# Substitutions in a minibinder against a Campylobacterales cysteine-rich small domain

A tyrosine on one of the target's strands was the landmark of this site, surrounded in the starting model by side chains from the binder's first and last helices. The target was a cysteine-rich small domain-containing protein from Campylobacterales, and the binder was a helical minibinder of 70 residues. Nobody measured binding: every structure and outcome here came from structure prediction.

Target sequence: MRYDEWLDEHQKKKEQILAKLQALDSKEIVEYFDYDNMVKKEKDFCLLYSMDKKCHDIKELNCFFCACPHFEFDDDGLANVEDKTLYSKCCINSKYGGVFEYNDAIHQDCTNCYIPHKKSYVKRNV

Starting binder: QTVRDLFDDMRRQDPEQAERLVRRMEEMTGFTREELAEMSIEEGIDIFEQLAHFNPDALAVLHILRRAAQ

Each mutant was built on, and compared with, the best design so far, called the incumbent. All substitutions were in the binder.

## p.Arg67Asp

Arg67, in binder helix 5, formed a salt bridge with target Asp104 and a hydrogen bond with target Tyr87. Carrying p.Arg67Asp, the design was predicted to be a weaker binder than the starting one. It could not be placed reliably on the target, but the charge reversal probably replaced attraction to Asp104 with repulsion.

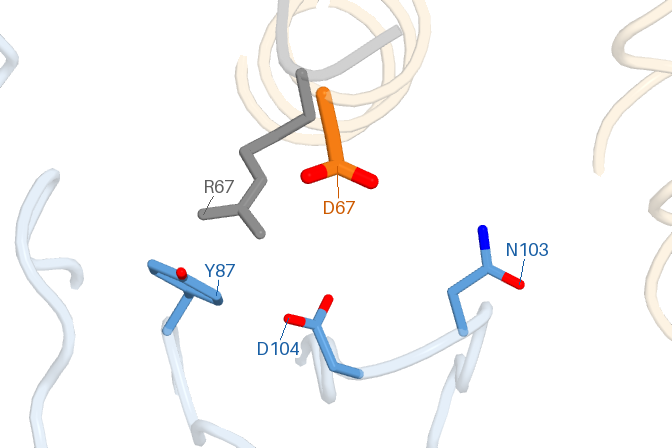
The p.Arg67Asp mutant laid onto the earlier pose near target Tyr87 and Asp104, with the old side chain gray, the new one orange and target residues blue. Dashes in these pictures mark polar contacts in a single prediction; only those that persist from model to model count as bonds in the text.

## p.Gln13Ala

Gln13, in binder helix 1, lay against target Tyr102 and hydrogen-bonded to the backbone and side chain of target Asn103. The p.Gln13Ala substitution yielded a looser binder in the prediction, with no dependable binding mode. Alanine was presumably too short to reach either partner, and its side chain cannot hydrogen-bond.

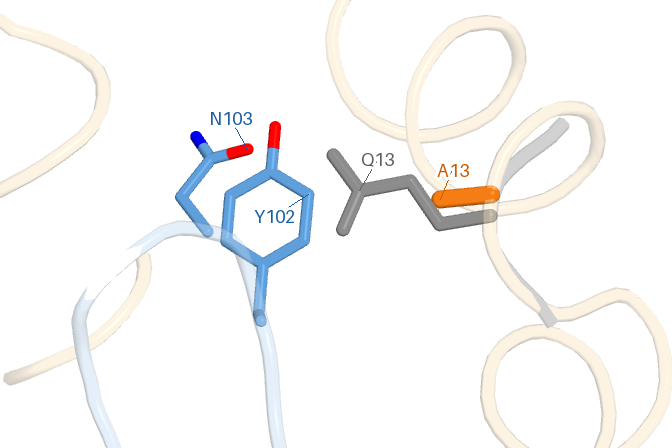
The p.Gln13Ala mutant laid onto the earlier pose, beside target Tyr102 and Asn103.

## p.Gln13Leu

The same glutamine, partner of target Tyr102 and Asn103, next became leucine. With p.Gln13Leu, the modelled association seemed to deteriorate, and the pose was uncertain. Leucine has roughly glutamine's bulk without its amide, which suggested that hydrogen bonding mattered here.

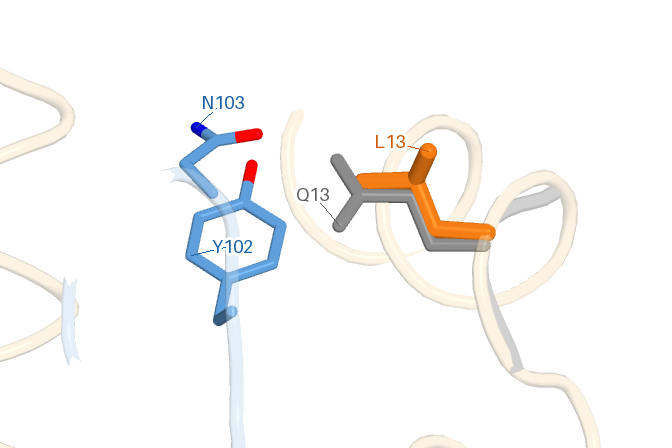
The p.Gln13Leu mutant on the earlier pose, with target Tyr102 and Asn103.

## p.Asp9His

Asp9, in binder helix 1, rested against target Tyr102 and hydrogen-bonded to it. Carrying p.Asp9His, the design was expected to bind more weakly than the incumbent. No trustworthy pose emerged, though a compact carboxylate may accept the tyrosine's hydrogen bond better than an imidazole ring does.

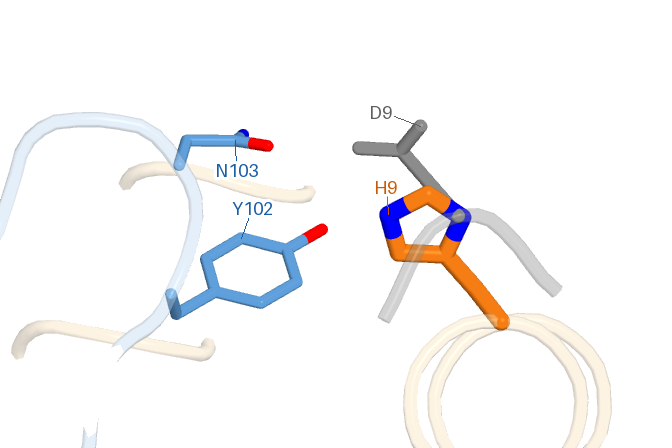
The p.Asp9His substitution beside target Tyr102 and Asn103.

## p.Phe54His

Phe54, in the binder loop before helix 5, contacted target Trp6, Cys46 and Leu47. Applying p.Phe54His yielded a tighter predicted binder, which became the incumbent.

His54 stayed against target Trp6 and Cys46 and touched Cys66 in place of Leu47. A smaller, more polar ring may have fitted this patch better, although the contacts alone did not explain the gain.

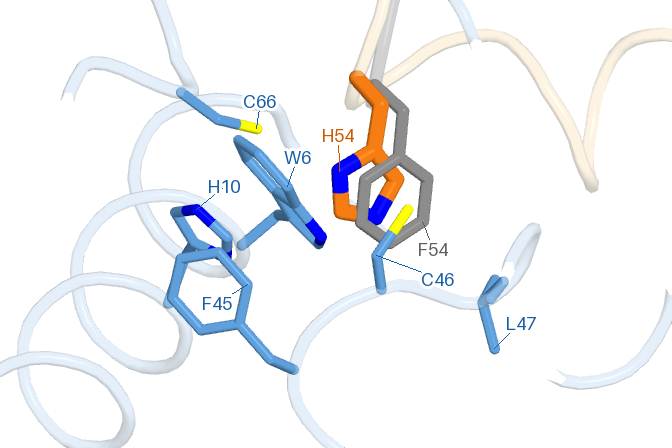
The p.Phe54His substitution among target Trp6, Cys46, Leu47 and Cys66.

## p.Asp9His on the His54 background

Binder Asp9, still hydrogen-bonded to target Tyr102, was changed to histidine in the new incumbent. With p.Asp9His, the computed association seemed to deteriorate sharply. The binder's placement was unreliable, and His54 evidently could not make up for removing the aspartate.

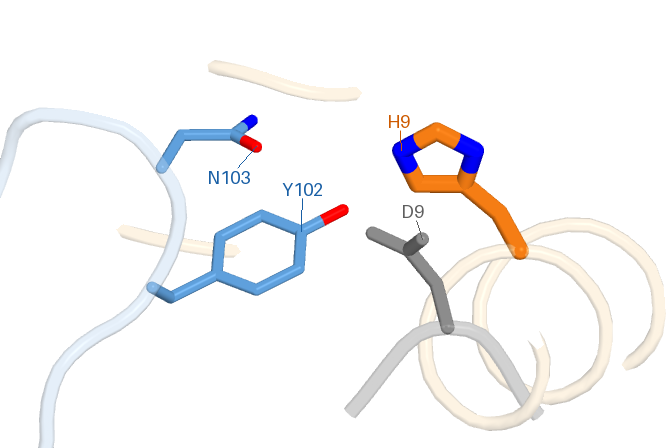
The p.Asp9His substitution, with target Tyr102 and Asn103 drawn.

## p.Gln13Arg and p.Gln50Lys

Binder Gln13 engaged target Tyr102 and Asn103, while Gln50, in binder helix 4, only grazed target Leu47. Carrying p.Gln13Arg and p.Gln50Lys, the mutant was predicted to be weaker than the incumbent. Both substitutions added positive charge, but with an unresolved pose and simultaneous changes, neither could be blamed alone.

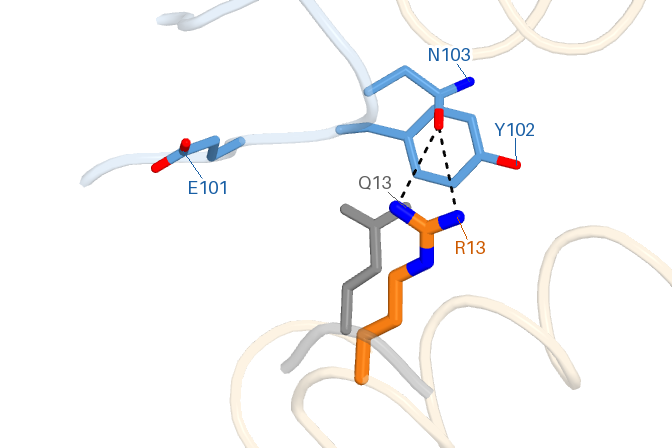
The p.Gln13Arg substitution near target Glu101, Tyr102 and Asn103.

## p.Leu59Phe and p.Ile64Val

In binder helix 5, Leu59 sat among target Tyr3, Phe71 and Phe73, and Ile64 met target Phe100 and Tyr102. Together, p.Leu59Phe and p.Ile64Val yielded a looser modelled binder whose contacts were uncertain. Phenylalanine may have crowded its aromatic neighbours, valine may have left a gap, or both.

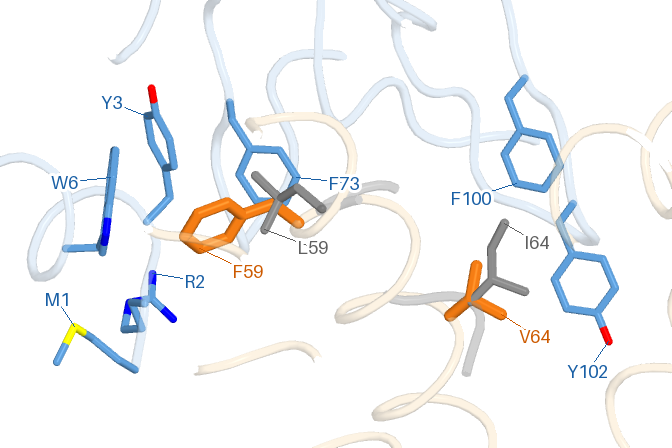
The p.Leu59Phe and p.Ile64Val substitutions with target Tyr3, Phe73, Phe100 and Tyr102.

## p.Asp57Tyr and p.Ala60Arg

Asp57, in binder helix 5, hydrogen-bonded to the backbone of target Cys110 and Thr111, close to the like charge of target Asp109. Binder Ala60, a turn along, touched target His107. With p.Asp57Tyr and p.Ala60Arg, the predicted association deteriorated greatly.

The mutant had no credible pose. Any relief of charge repulsion was perhaps outweighed by lost backbone hydrogen bonds, or by large side chains entering a close-fitting part of the interface.

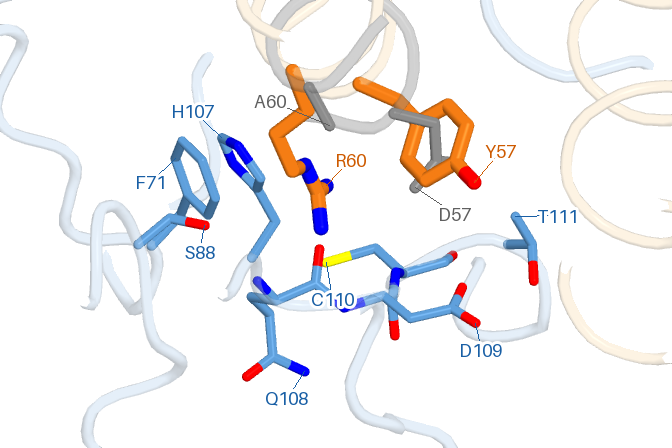
The p.Asp57Tyr and p.Ala60Arg mutant laid onto the earlier pose, near target His107, Asp109, Cys110 and Thr111.

## p.Arg20Glu and p.Glu27Asp

In binder helix 2, Arg20 formed a salt bridge with target Asp109, and Glu27 brushed target Tyr114. Carrying p.Arg20Glu and p.Glu27Asp, the design was computed to bind more weakly than the incumbent. Its position on the target was doubtful. Facing Asp109 with another acid was the likelier cause, though it was not tested separately.

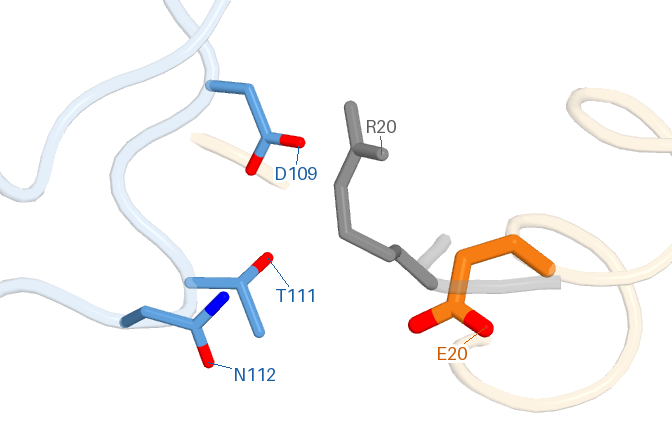
The p.Arg20Glu substitution near target Asp109, Thr111 and Asn112.

## p.Arg67Asn

In this incumbent, binder Arg67 still paired with target Asp104. Applying p.Arg67Asn yielded a looser predicted binder.

Asn67 made no consistent contact, and a new hydrogen bond from binder His54 to the backbone of target Leu47 did not compensate. Since neutral and acidic replacements both fared worse, this position probably depended on arginine's reach, its positive charge, or both.

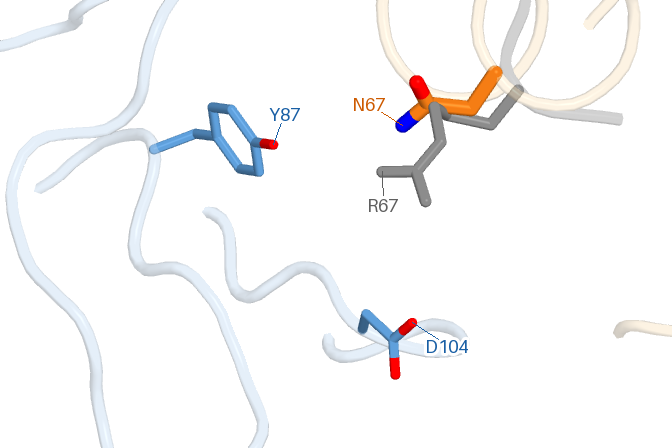
The p.Arg67Asn substitution with target Tyr87 and Asp104.

## p.Arg20Glu and p.Pro56Val

Binder Arg20 paired with target Asp109, while Pro56, at the start of binder helix 5, nestled against target Phe71 and Cys110. With p.Arg20Glu and p.Pro56Val, the modelled association seemed to weaken, leaving no reliable pose. Both mutants containing Glu20 had now lost ground, which cast suspicion on the charge reversal without clearing the valine.

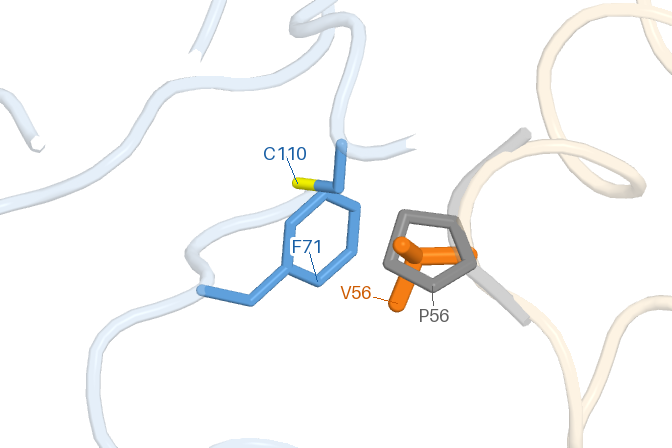
The p.Pro56Val substitution beside target Phe71 and Cys110.

## p.Asp9Glu

Binder Asp9, the hydrogen-bond partner of target Tyr102, was lengthened by a methylene group. Carrying p.Asp9Glu, the binder was predicted to be weaker than the incumbent, and its placement was unclear. Charge alone was apparently insufficient: taken with the histidine mutants, this suggested a need for aspartate's particular length and shape.

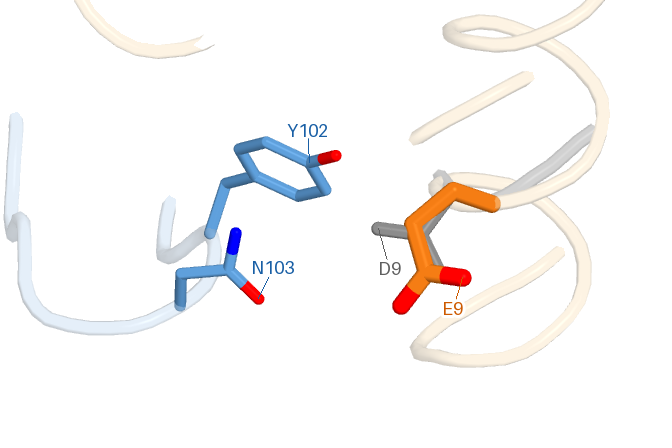
The p.Asp9Glu mutant laid onto the earlier pose, near target Tyr102 and Asn103.

## p.Glu27Phe and p.Leu51Lys

Glu27, in binder helix 2, hardly reached target Tyr114, and Leu51, in binder helix 4, only skimmed target Leu48. Applied together, p.Glu27Phe and p.Leu51Lys yielded a tighter computed binder, and both were carried forward.

Phe27 lay against target Lys53 and Cys55 and hydrogen-bonded to Lys53 through its own backbone, whereas Lys51 merely grazed target Leu47. Binder Met28 gained contact with target Leu48, binder Asp57 a hydrogen bond to target Thr111, and binder Arg66 a salt bridge with target Asp75. In exchange, binder Gln13 lost its bond to the backbone of target Asn103, and binder Arg24 and His54 left target Thr111 and Cys66, respectively.

An aromatic ring covering a target loop was a plausible source of the gain, but neither substitution was tried alone.

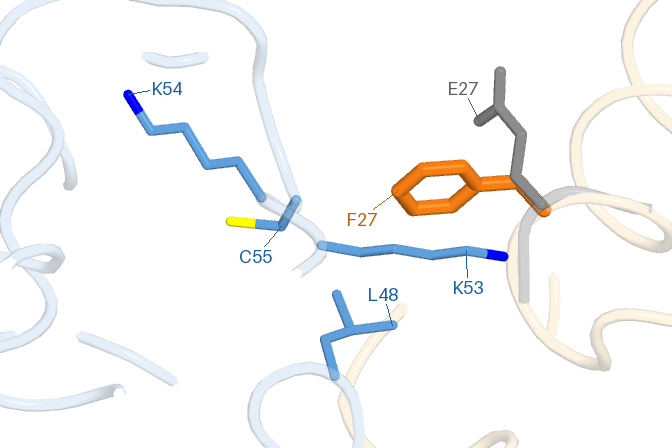
The p.Glu27Phe substitution near target Lys53 and Cys55, with the old binder laid onto the new pose.

## p.Ala60Val

Ala60, in binder helix 5, now touched target Phe100 as well as His107. With p.Ala60Val, the predicted association seemed to hold, and the incumbent stayed. Valine met the same partners, while the salt bridge from binder Arg66 to target Asp75 disappeared. There appeared to be room for slightly more bulk, with no net reward.

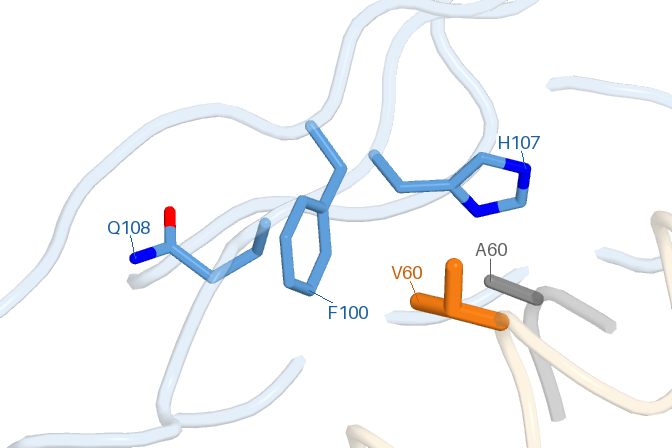
The p.Ala60Val substitution beside target Phe100 and His107.

## p.Gln13Arg

Binder Gln13 still leaned on target Tyr102 and hydrogen-bonded to target Asn103. Carrying p.Gln13Arg, the design was predicted to bind about as well as the incumbent, and it was not adopted.

Arginine preserved both interactions, consistent with a need for a long, hydrogen-bonding side chain. This hinted that p.Gln50Lys had hurt the earlier pair, although the background had since changed.

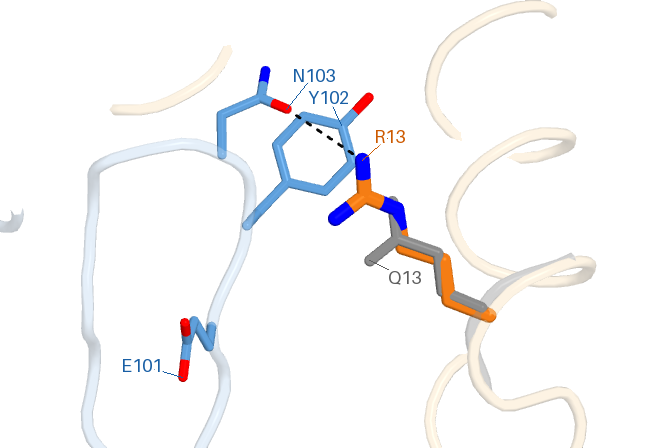
The p.Gln13Arg substitution near target Tyr102 and Asn103, with the old binder laid onto the new pose.

## p.Asn55Met and p.Ala60Val

Asn55, in the binder loop, had no lasting contact with the target, and binder Ala60 met target Phe100 and His107. Combining p.Asn55Met and p.Ala60Val yielded a tighter modelled binder, the new incumbent.

Met55 reached target Cys55, and Val60 kept alanine's partners. Binder Arg24 regained target Thr111, while binder Leu6, Met28 and His53 lost touch with target Tyr102, Leu48 and Tyr3, respectively. Because valine alone had been neutral on the same background, the gain probably came from methionine's flexible, nonpolar chain, possibly acting together with Val60.

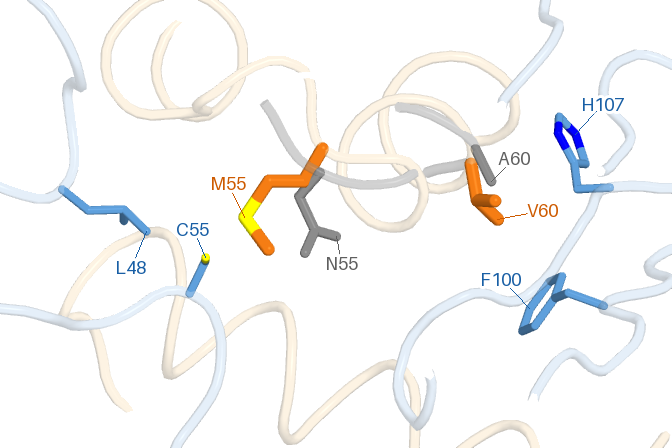
The p.Asn55Met and p.Ala60Val substitutions with target Leu48, Cys55, Phe100 and His107.

## p.Met10Tyr

Met10, in binder helix 1, rested on target Tyr102. With p.Met10Tyr, the computed association seemed to improve, and this mutant took over as incumbent.

Tyr10 contacted target Glu101 and Tyr102 and hydrogen-bonded to the Glu101 backbone. Binder Gln13 recovered its bond to the backbone of target Asn103, binder Gln17 touched target Val99, and binder Arg20 bonded to that valine's backbone. Binder Asp57 lost both its proximity to target Asp109 and a hydrogen bond to target Thr111, and binder Ile64 left target Phe100. Tyrosine probably helped by keeping the nonpolar contact while adding a hydroxyl that could engage the target strand's backbone.

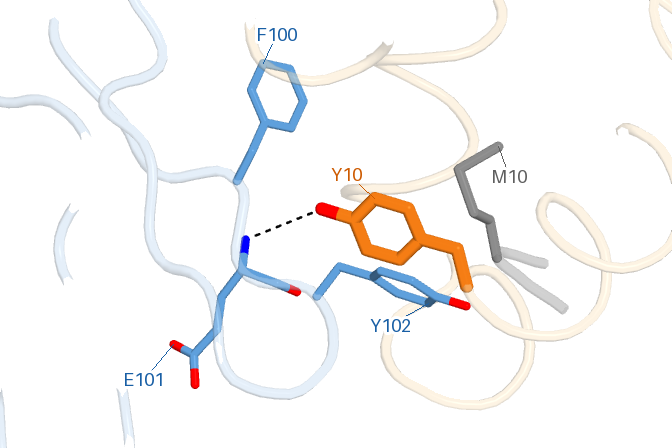
The p.Met10Tyr substitution alongside target Phe100, Glu101 and Tyr102.

## p.Ala52Pro

Ala52, in the binder loop, made only glancing contact with target Leu47. Carrying p.Ala52Pro, the mutant was expected to be a weaker binder than the incumbent. Proline actually sat more fully against Leu47, so the contacts did not explain the loss. Its rigid backbone may have strained the loop.

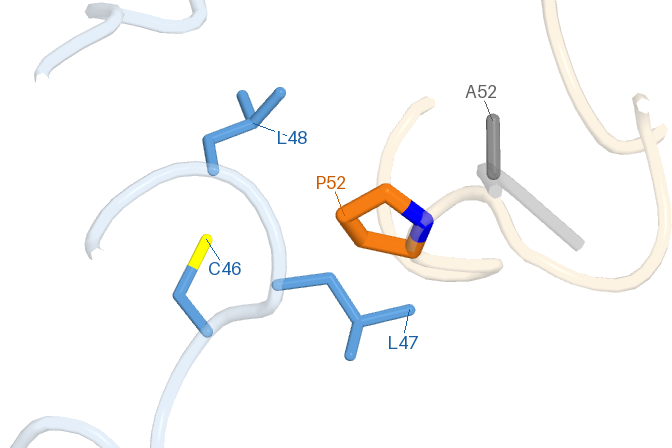
The p.Ala52Pro substitution near target Cys46, Leu47 and Leu48.

## The final design

The best design combined p.Met10Tyr, p.Glu27Phe, p.Leu51Lys, p.Phe54His, p.Asn55Met and p.Ala60Val. It was predicted to be far better than the starting binder, and its interface was modelled with confidence.

Final binder: QTVRDLFDDYRRQDPEQAERLVRRMEFMTGFTREELAEMSIEEGIDIFEQKAHHMPDALVVLHILRRAAQ

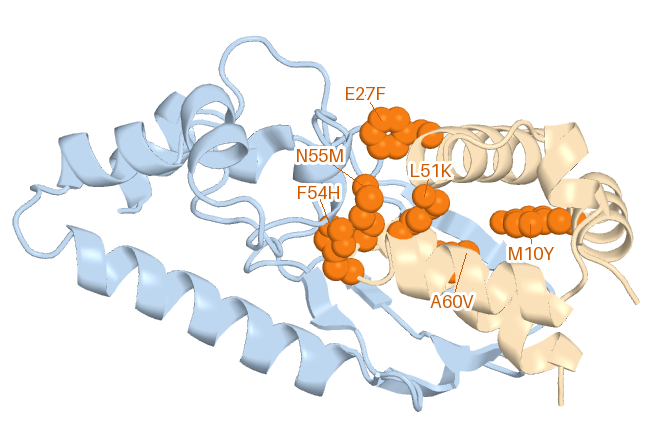
The whole final complex, with the target pale blue, the binder pale orange and side chains that differ from the start as orange spheres.

## What this target wanted from a binder

Around target Tyr102, the predictions favored close packing combined with hydrogen bonds: aspartate at binder position 9, tyrosine at 10, and glutamine or arginine at 13. They also favored keeping binder Arg20 and Arg67 opposite target Asp109 and Asp104, with the cleaner evidence for Arg67.

Along binder helix 5, the preferred design covered the target's aromatic residues with Pro56, Leu59, Ile64 and a small side chain at 60. Binder His63, never varied, hydrogen-bonded to target Tyr87. Other predicted gains came with binder His54 against target Trp6, binder Met55, which finally lay on target Leu48, and binder Phe27 against target Lys53, introduced alongside binder Lys51.

The predictions disfavored histidine or glutamate at binder position 9, nonpolar residues at 13, short polar or acidic ones at 67, and proline at 52. On the less certain evidence of paired substitutions, they also argued against an acid at 20 and bulkier aromatic or charged side chains at 57, 59 and 60.